The target was a PaaI family thioesterase from Actinomycetes. Its binding site spread across a set of beta strands, the adjoining loops and the N-terminal region.

Target sequence: MPRVRFGSRSLPTGKKGSLDVSETHLEQETVYDRLGDLPPVAELISWKLLGLDRAANSIHLSFTAAKEFTNPGGTVHGGFITAMLDECMGSAVVGLTEAEFLPSTISMTTDFIKPVFVGEVFGEGRITSMGGKSAFLEGKLTDAGGTTLARSVAAYRLLPWPEHLKPRPKRG

Starting binder, a helical miniprotein of 73 residues: SKEFEYIIKNAKIFAEKNPELGKKVVEILEKEGPGPDEKKVEWLLYLANAGTPESRKRAIAELRKLVEEAERR

Predicted starting complex, target first:
């Protein structure tokens, strides 16, 4: 917690990586470093934070699609693709609001564009608009080269963050 | 490790788009590994391959700085 007026909530900690000041909106050290354990679904799909881009209002993640996620033809089941997209967009709310809100999915619409295979999958969640009680987001999955594999739009309810799960204060 | 193998693979994908810099990145990774900057290299390669035009430009500049530092040693 910031203390007197000398401690700001966004204190520079030297933990924003090696990027210079012109790139301060690109962050790898996020509120996630101050939260507890990942939920089981995040572990199942190998949720991994790559970084935040505050100028783009986005979070960037990777996942590992397991063999157990596949259809008989060897491509990833659409339900798991949708779960990855839901994590991208929900994680954007958590990361970009500094865990002020717990996102709860109201609706999603997903386009499945290209097959997803076992292995590394990249994801992006972006806040497109935010009100007091709800937020609208876009999600995208890509391969390592940036080719879009799936995309989604969603609406989320913004619930109060549970008091017992509040992030630890930033270090000074 | 498997995560490091992914990083090398992503560097090779970057080298398809930026052969001059990308080949140097692959060479350094294969010989020396990313070391303590593994997460930073992973993030920069992602941005260089899949980021917005602005993020890609910044990531490439930062990767170039890392390569230059490695070559001075």
């Amino acid at each position: 917690m910031p203390r007197v007026r000398f401690g700001s909530r966004s204190l520079p900690t030297g933990k924003k990586g090696s990027l210079d000041v012109s790139e301060t909106h690109l962050e790898q050290e996020t509120v996630y470093d101050r939260l507890g354990d990942l939920p089981p679904v995040a572990e199942l799909i190998s949720w991994k934070l790559l970084g935040l881009d505050r100028a783009a209002n986005s979070i960037h993640l990777s996942f590992t699609a397991a063999k157990e996620f596949t259809n008989p033809g060897g491509t990833v089941h659409g339900g798991f693709i949708t779960a990855m997209l839901d994590e991208c967009m929900g994680s954007a709310v958590v990361g970009l609001t500094e865990a002020e809100f717990l996102p709860s999915t109201i609706s999603m619409t997903t386009d499945f564009i290209k097959p997803v295979f076992v292995g590394e999958v990249f994801g992006e969640g972006r806040i497109t608009s935010m009100g007091g009680k709800s937020a609208f987001l876009e999600g995208k999955l890509t391969d390592a080269g940036g080719t879009t594999l799936a995309r989604s739009v969603a609406a989320y309810r913004l619930l109060p963050w549970p008091e017992h799960l509040k992030p630890r204060p930033k270090r000074g | 490790s498997k995560e490091f193998e992914y990083i090398i693979k992503n560097a090779k994908i970057f080298a398809e788009k930026n052969p001059e810099l990308g080949k140097k990145v692959v060479e350094i990774l294969e010989k020396e590994g990313p070391g303590p900057d593994e997460k930073k290299v992973e993030w920069l390669l992602y941005l260089a391959n899949a980021g917005t035009p602005e993020s890609r430009k910044r990531a490439i500049a930062e990767l170039r700085k890392l390569v230059e530092e490695a070559e001075r040693r």

All structures and outcomes came from computed assessment of the interface, with nothing measured experimentally. Each variant was made from, and compared with, the best design so far, called the template. Edited residues always belonged to the binder.

## Variant 1: positions 10 and 13

Changing Asn10 to Gly and Ile13 to Asp made predicted affinity far lower. These helix 1 residues had hydrogen-bonded to target Glu120 and rested against target Ala144, respectively. No reliable binding mode remained, perhaps because glycine weakened the helix or aspartate brought charge to a nonpolar contact.

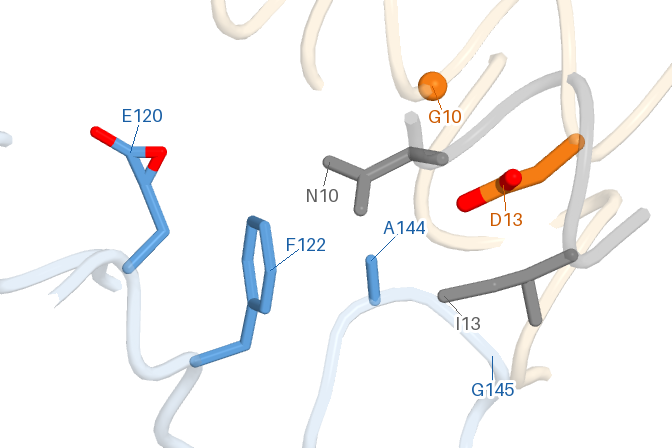
Ile13 to Asp and Asn10 to Gly near target Glu120 and Ala144, with old side chains gray, new ones orange and target residues blue. Here and below, any dashes link polar atoms that lie close in one sampled model; the discussion ignores those that don't recur across predictions.

## Variant 2: positions 3, 42 and 49

With Glu3 to Asp, Glu42 to Gln and Asn49 to Arg, the design ranked far worse. Both glutamates had formed salt bridges with target Lys48, and Asn49 had hydrogen-bonded to the backbone of target Ala144. The variant could not be placed reliably, and no single edit could be blamed.

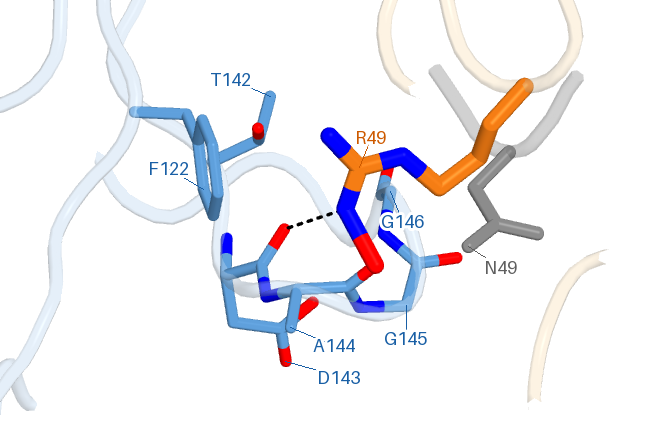
Asn49 to Arg beside target Ala144 and Gly145.

## Variant 3: positions 3, 49 and 50

Glu3 to Thr, Asn49 to Gln and Ala50 to Met left predicted affinity about unchanged. Gln49 preserved the backbone bond, and Met50 added packing against target Phe122, Ala144 and Gly146. Losing a salt bridge to target Lys48 and a hydrogen bond to target Gly145 may have offset this.

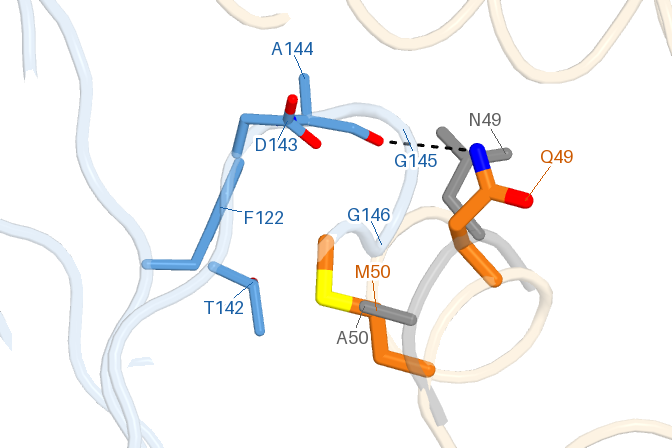
Ala50 to Met and Asn49 to Gln near target Phe122 and Ala144.

## Variant 4: positions 17 and 40

Lys17 to Arg with Lys40 to Thr ranked better and became the template. Arg17 kept the hydrogen bond to the backbone of target Gly145 and also lay against that residue. In helix 3, Thr40 hydrogen-bonded to target Gln28, which the lysine had only grazed.

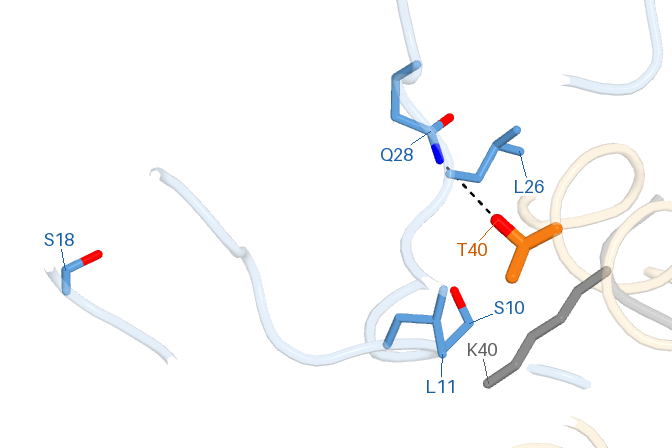
Lys40 to Thr near target Leu26 and Gln28.

## Variant 5: position 40

Reverting Thr40 to Lys gave a design that ranked about the same, so the template kept threonine. Lysine traded the bond to target Gln28 for contact with target Leu19. The tie suggested that Arg17 had supplied most of the preceding gain.

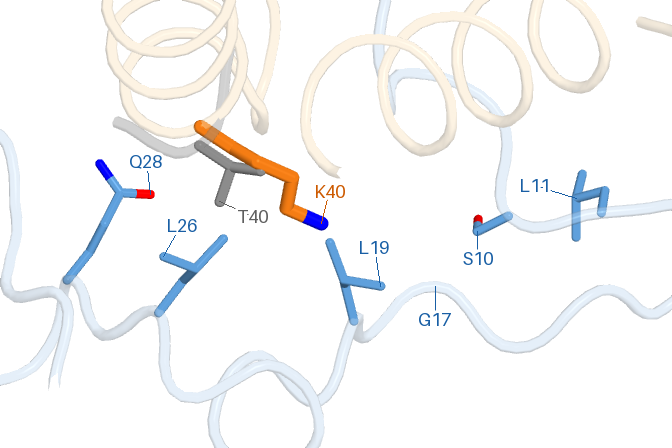
Thr40 to Lys near target Leu19 and Gln28.

## Variant 6: position 70

Ala70 to Leu was expected to give a far weaker binder. This helix 4 alanine had lightly brushed target Val4, Arg5 and Phe6. With leucine the complex became uncertain, possibly for lack of room, though such faint contacts did little to explain the drop.

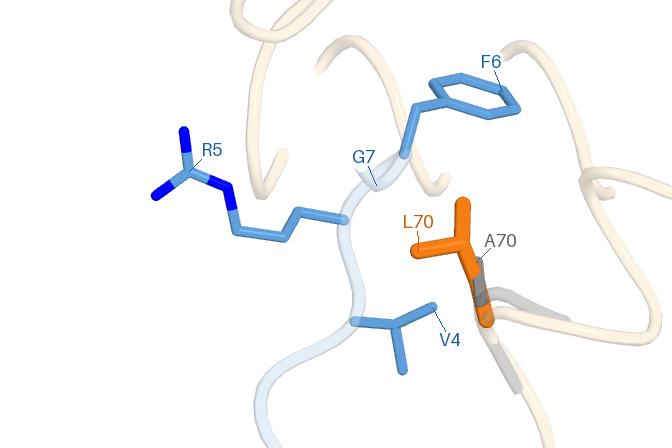
Ala70 to Leu, overlaid on the template's pose, near target Val4, Arg5 and Phe6.

## Variant 7: positions 40 and 43

The pairing of Thr40 to Val and Trp43 to Ile was far inferior by the score. From helix 3, Trp43 had covered target Leu26, Leu50, Gly51 and His60 and hydrogen-bonded to the backbone of target Thr24. No dependable pose emerged. Since position 40 had tolerated change, losing the ring seemed the likelier cause.

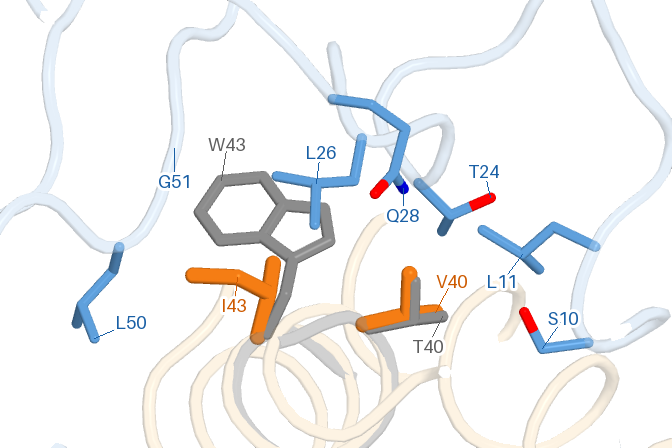
Trp43 to Ile and Thr40 to Val, overlaid on the template's pose, near target Leu26, Gln28 and Leu50.

## Variant 8: positions 46 and 49

Predicted affinity was far lower after Tyr46 to Ile and Asn49 to Ser. In an altered pose, Ile46 still met target Leu50 and Phe122 but lost the tyrosine's packing and hydrogen bond with target His60. A new main-chain bond between Ser49 and target Gly146 apparently did not compensate.

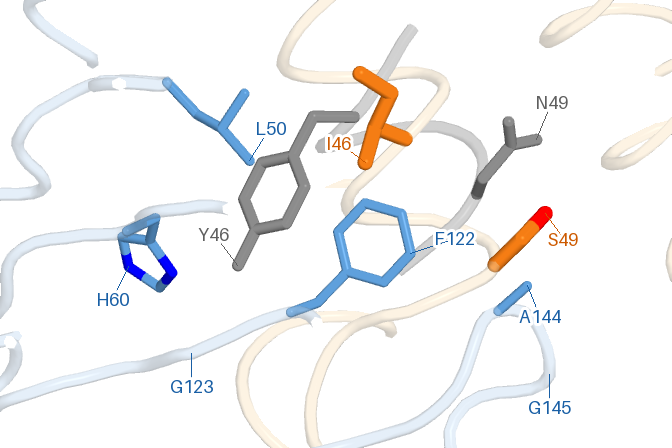
Tyr46 to Ile and Asn49 to Ser near target Leu50, His60 and Phe122.

## Variant 9: positions 6, 47 and 50

Together, Tyr6 to Ser, Leu47 to Phe and Ala50 to Val ranked far worse. Tyr6 had leaned on target Glu120 and Leu47 on target Thr24, while Ala50 had skimmed the loop around target Gly145. Lost packing or added bulk could explain why no convincing complex formed.

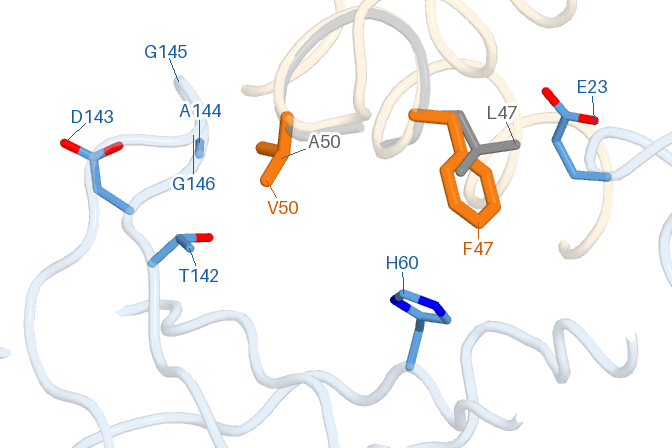
Leu47 to Phe and Ala50 to Val, overlaid on the template's pose, near target His60 and Gly145.

## Variant 10: position 43

Trp43 to Tyr made predicted affinity far higher and was carried forward. In a shifted pose, tyrosine retained the tryptophan's packing partners and added target Gln28. It also replaced the bond to target Thr24 with hydrogen bonds to target His60 and the backbone of target Leu52. A ring tipped with a hydroxyl, able to donate and accept, probably suited this partly polar patch.

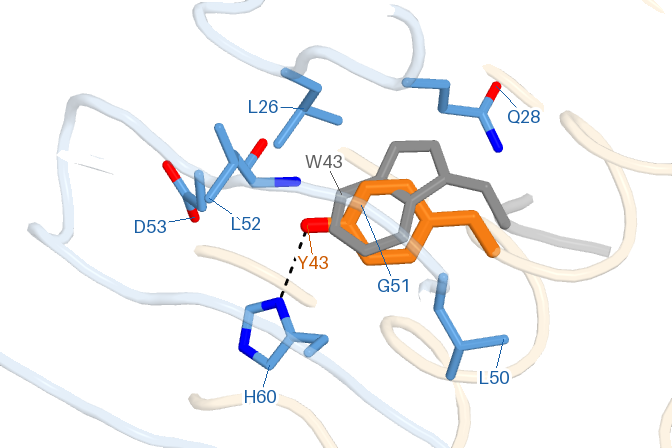
Trp43 to Tyr among target Gln28, Leu50, Leu52 and His60.

## Variant 11: positions 43 and 49

A far weaker binder was expected from Tyr43 to Leu with Asn49 to Tyr. Leucine could not reproduce the side-chain hydrogen bonds to target Leu52 and His60, and a ring at position 49 may have crowded the target loop that asparagine had just reached. The model found no trustworthy placement.

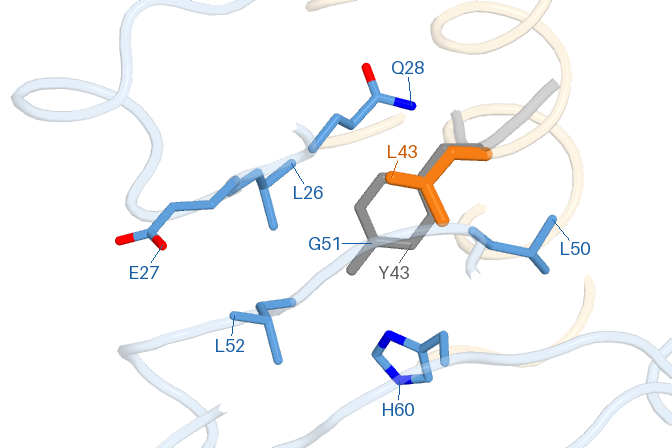
Tyr43 to Leu, overlaid on the template's pose, near target Leu52 and His60.

## Variant 12: positions 6, 10 and 42

The combination of Tyr6 to Met, Asn10 to Leu and Glu42 to Lys was superior by the score and became the template. All three new side chains settled against target Phe122, with Leu10 also meeting target Ala144. Position 42 switched its salt bridge from target Lys48 to target Glu120. Both nonpolar coverage and the new charge pair may have helped.

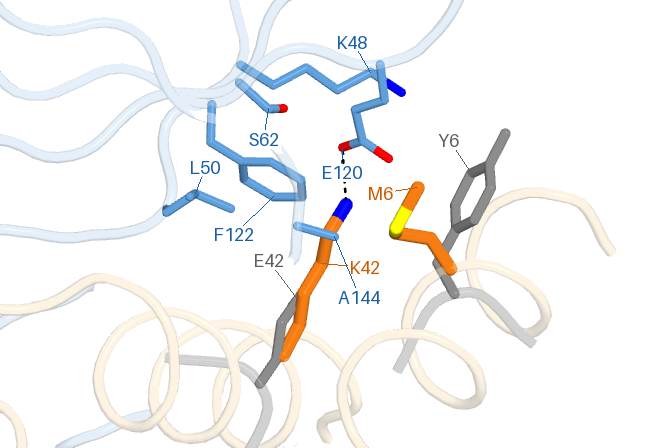
Glu42 to Lys and Tyr6 to Met near target Lys48, Glu120 and Phe122.

## Variant 13: position 50

Ala50 to Phe ranked worse. The ring pressed against target Gly145 and Gly146, in a region alanine had scarcely contacted. However, the pose shifted and binder Leu10 and Ile13 lost their packing on that loop, suggesting that the bulk displaced helix 1.

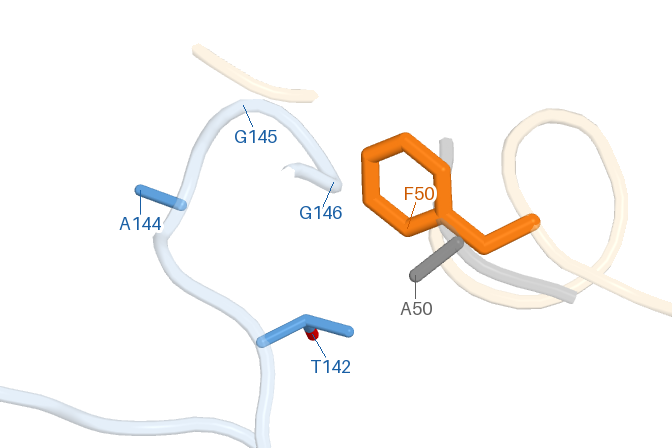
Ala50 to Phe beside target Gly145 and Gly146.

## Variant 14: positions 13 and 58

With Ile13 to Trp and Arg58 to Tyr, predicted affinity was far lower. Ile13 had fitted against target Ala144 and Gly145. Arg58, in helix 4, had paired with target Asp53 and bonded to the backbone of target Thr24. The new arrangement was uncertain, leaving both crowding and lost charge as possible causes.

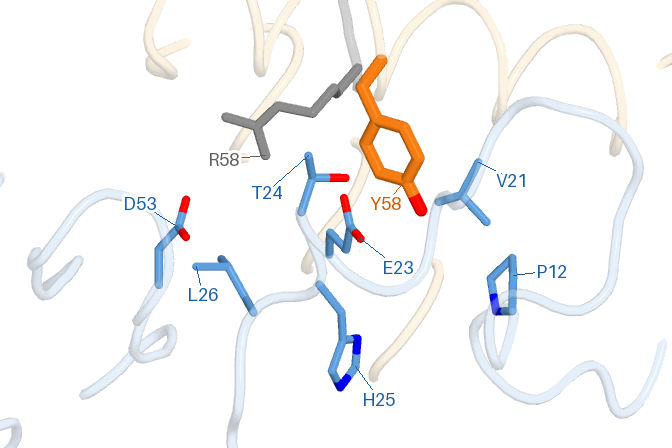
Arg58 to Tyr near target Thr24 and Asp53.

## Variant 15: position 70

Ala70 to Pro was about level by the score and was not kept. Contact with target Arg5 disappeared and the pose shifted, so that contact seemed dispensable. Proline may have been tolerated because it sat near the end of the helix.

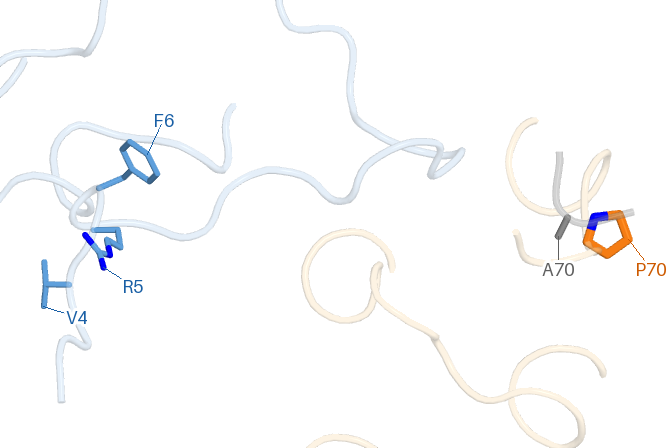
Ala70 to Pro near target Arg5.

## Variant 16: position 46

Changing Tyr46 to Asp was expected to produce a far weaker binder. The ring had lain across target Leu50, His60 and Phe122, and without it no credible pose was found. A short, charged side chain was probably a poor match for this largely nonpolar surface.

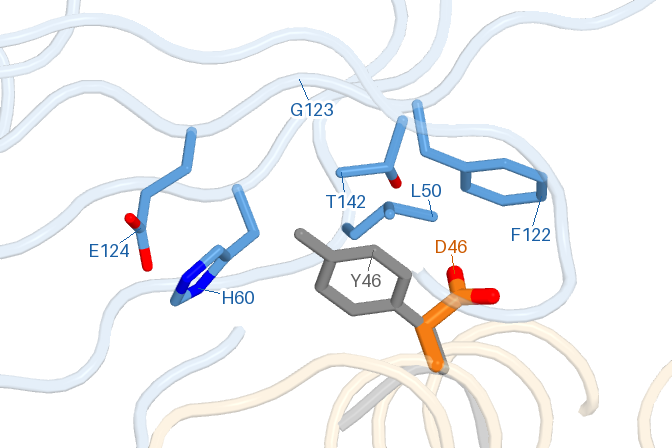
Tyr46 to Asp, overlaid on the template's pose, near target Leu50, His60 and Phe122.

## Variant 17: positions 3, 58 and 73

Glu3 to Asp, Arg58 to Asp and Arg73 to Asp ranked about the same, and the template stood. Position 3 remained near the like charge of target Glu120. As the pose shifted, Asp58 gave up the arginine's bonds for a hydrogen bond to target His25, while Asp73 gained a salt bridge with target Arg9. These changes may have balanced out.

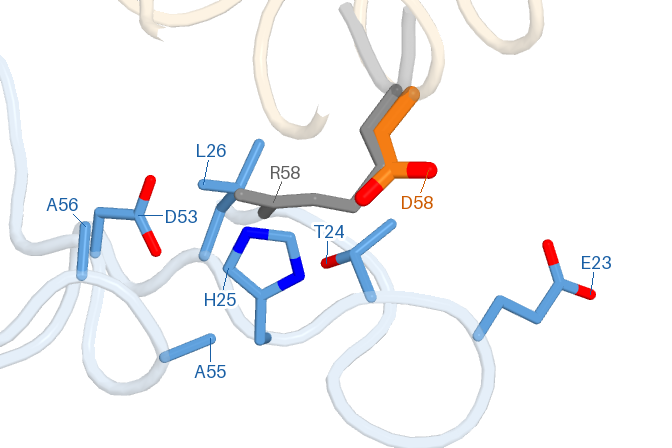
Arg58 to Asp near target His25 and Asp53.

## Variant 18: positions 32, 41 and 43

Predicted affinity was lower with Glu32 to Ile, Val41 to Thr and Tyr43 to Trp. The first two edits removed a salt bridge to target Arg3 and packing along the target's Arg3 to Phe6 stretch. Trp43 still packed broadly but exchanged the tyrosine's hydrogen bonds for one to the backbone of target Thr24. Given variant 10, that reversal probably contributed.

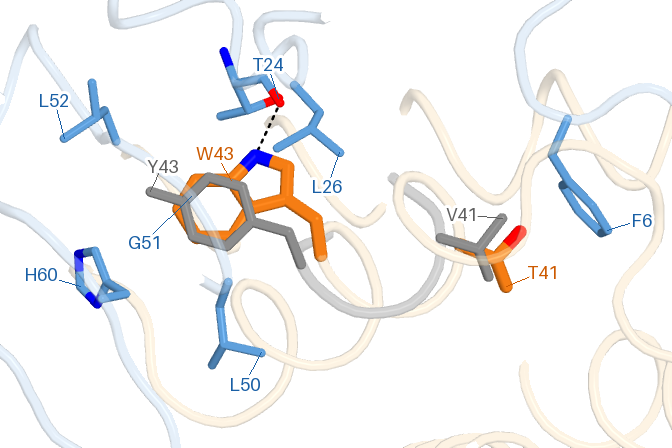
Tyr43 to Trp and Val41 to Thr near target Phe6, Thr24 and His60.

## The best design

Variant 12 was the best overall and ranked far better than the start, with a confidently predicted interface. It carried Tyr6 to Met, Asn10 to Leu, Lys17 to Arg, Lys40 to Thr, Glu42 to Lys and Trp43 to Tyr.

Final sequence: SKEFEMIIKLAKIFAERNPELGKKVVEILEKEGPGPDEKTVKYLLYLANAGTPESRKRAIAELRKLVEEAERR

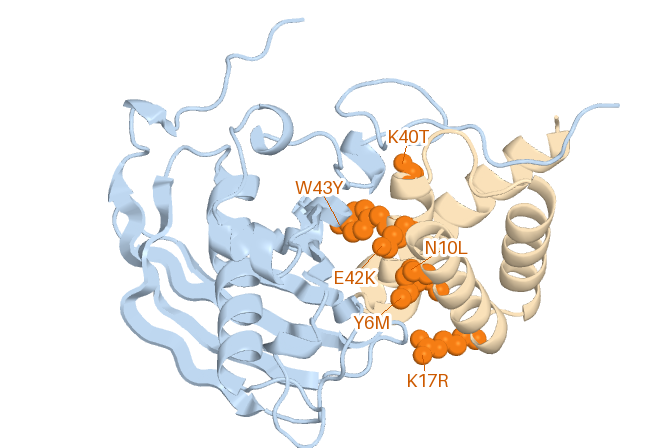
The final complex, with the target pale blue, the binder pale orange and side chains differing from the start as orange spheres.

## What the target wanted

The predictions favored two helix 3 tyrosines over the strands around target Leu50 and His60. Binder Tyr43 combined packing with hydrogen bonds and outranked tryptophan, while Tyr46 extended the aromatic coverage to target Phe122. Around this core, they favored nonpolar Met6 and Leu10 together with Lys42 opposite target Glu120, plus Ile13 and Arg17 against the target's Ala144 and Gly145.

Binder positions 3, 40 and 58 appeared more forgiving. The edits to avoid, by these predictions, were removing either central ring, placing phenylalanine at position 50 and placing leucine at position 70. Large residues at position 49, and charged or bulky ones at position 13, were also suspect, though they were tried only alongside other edits.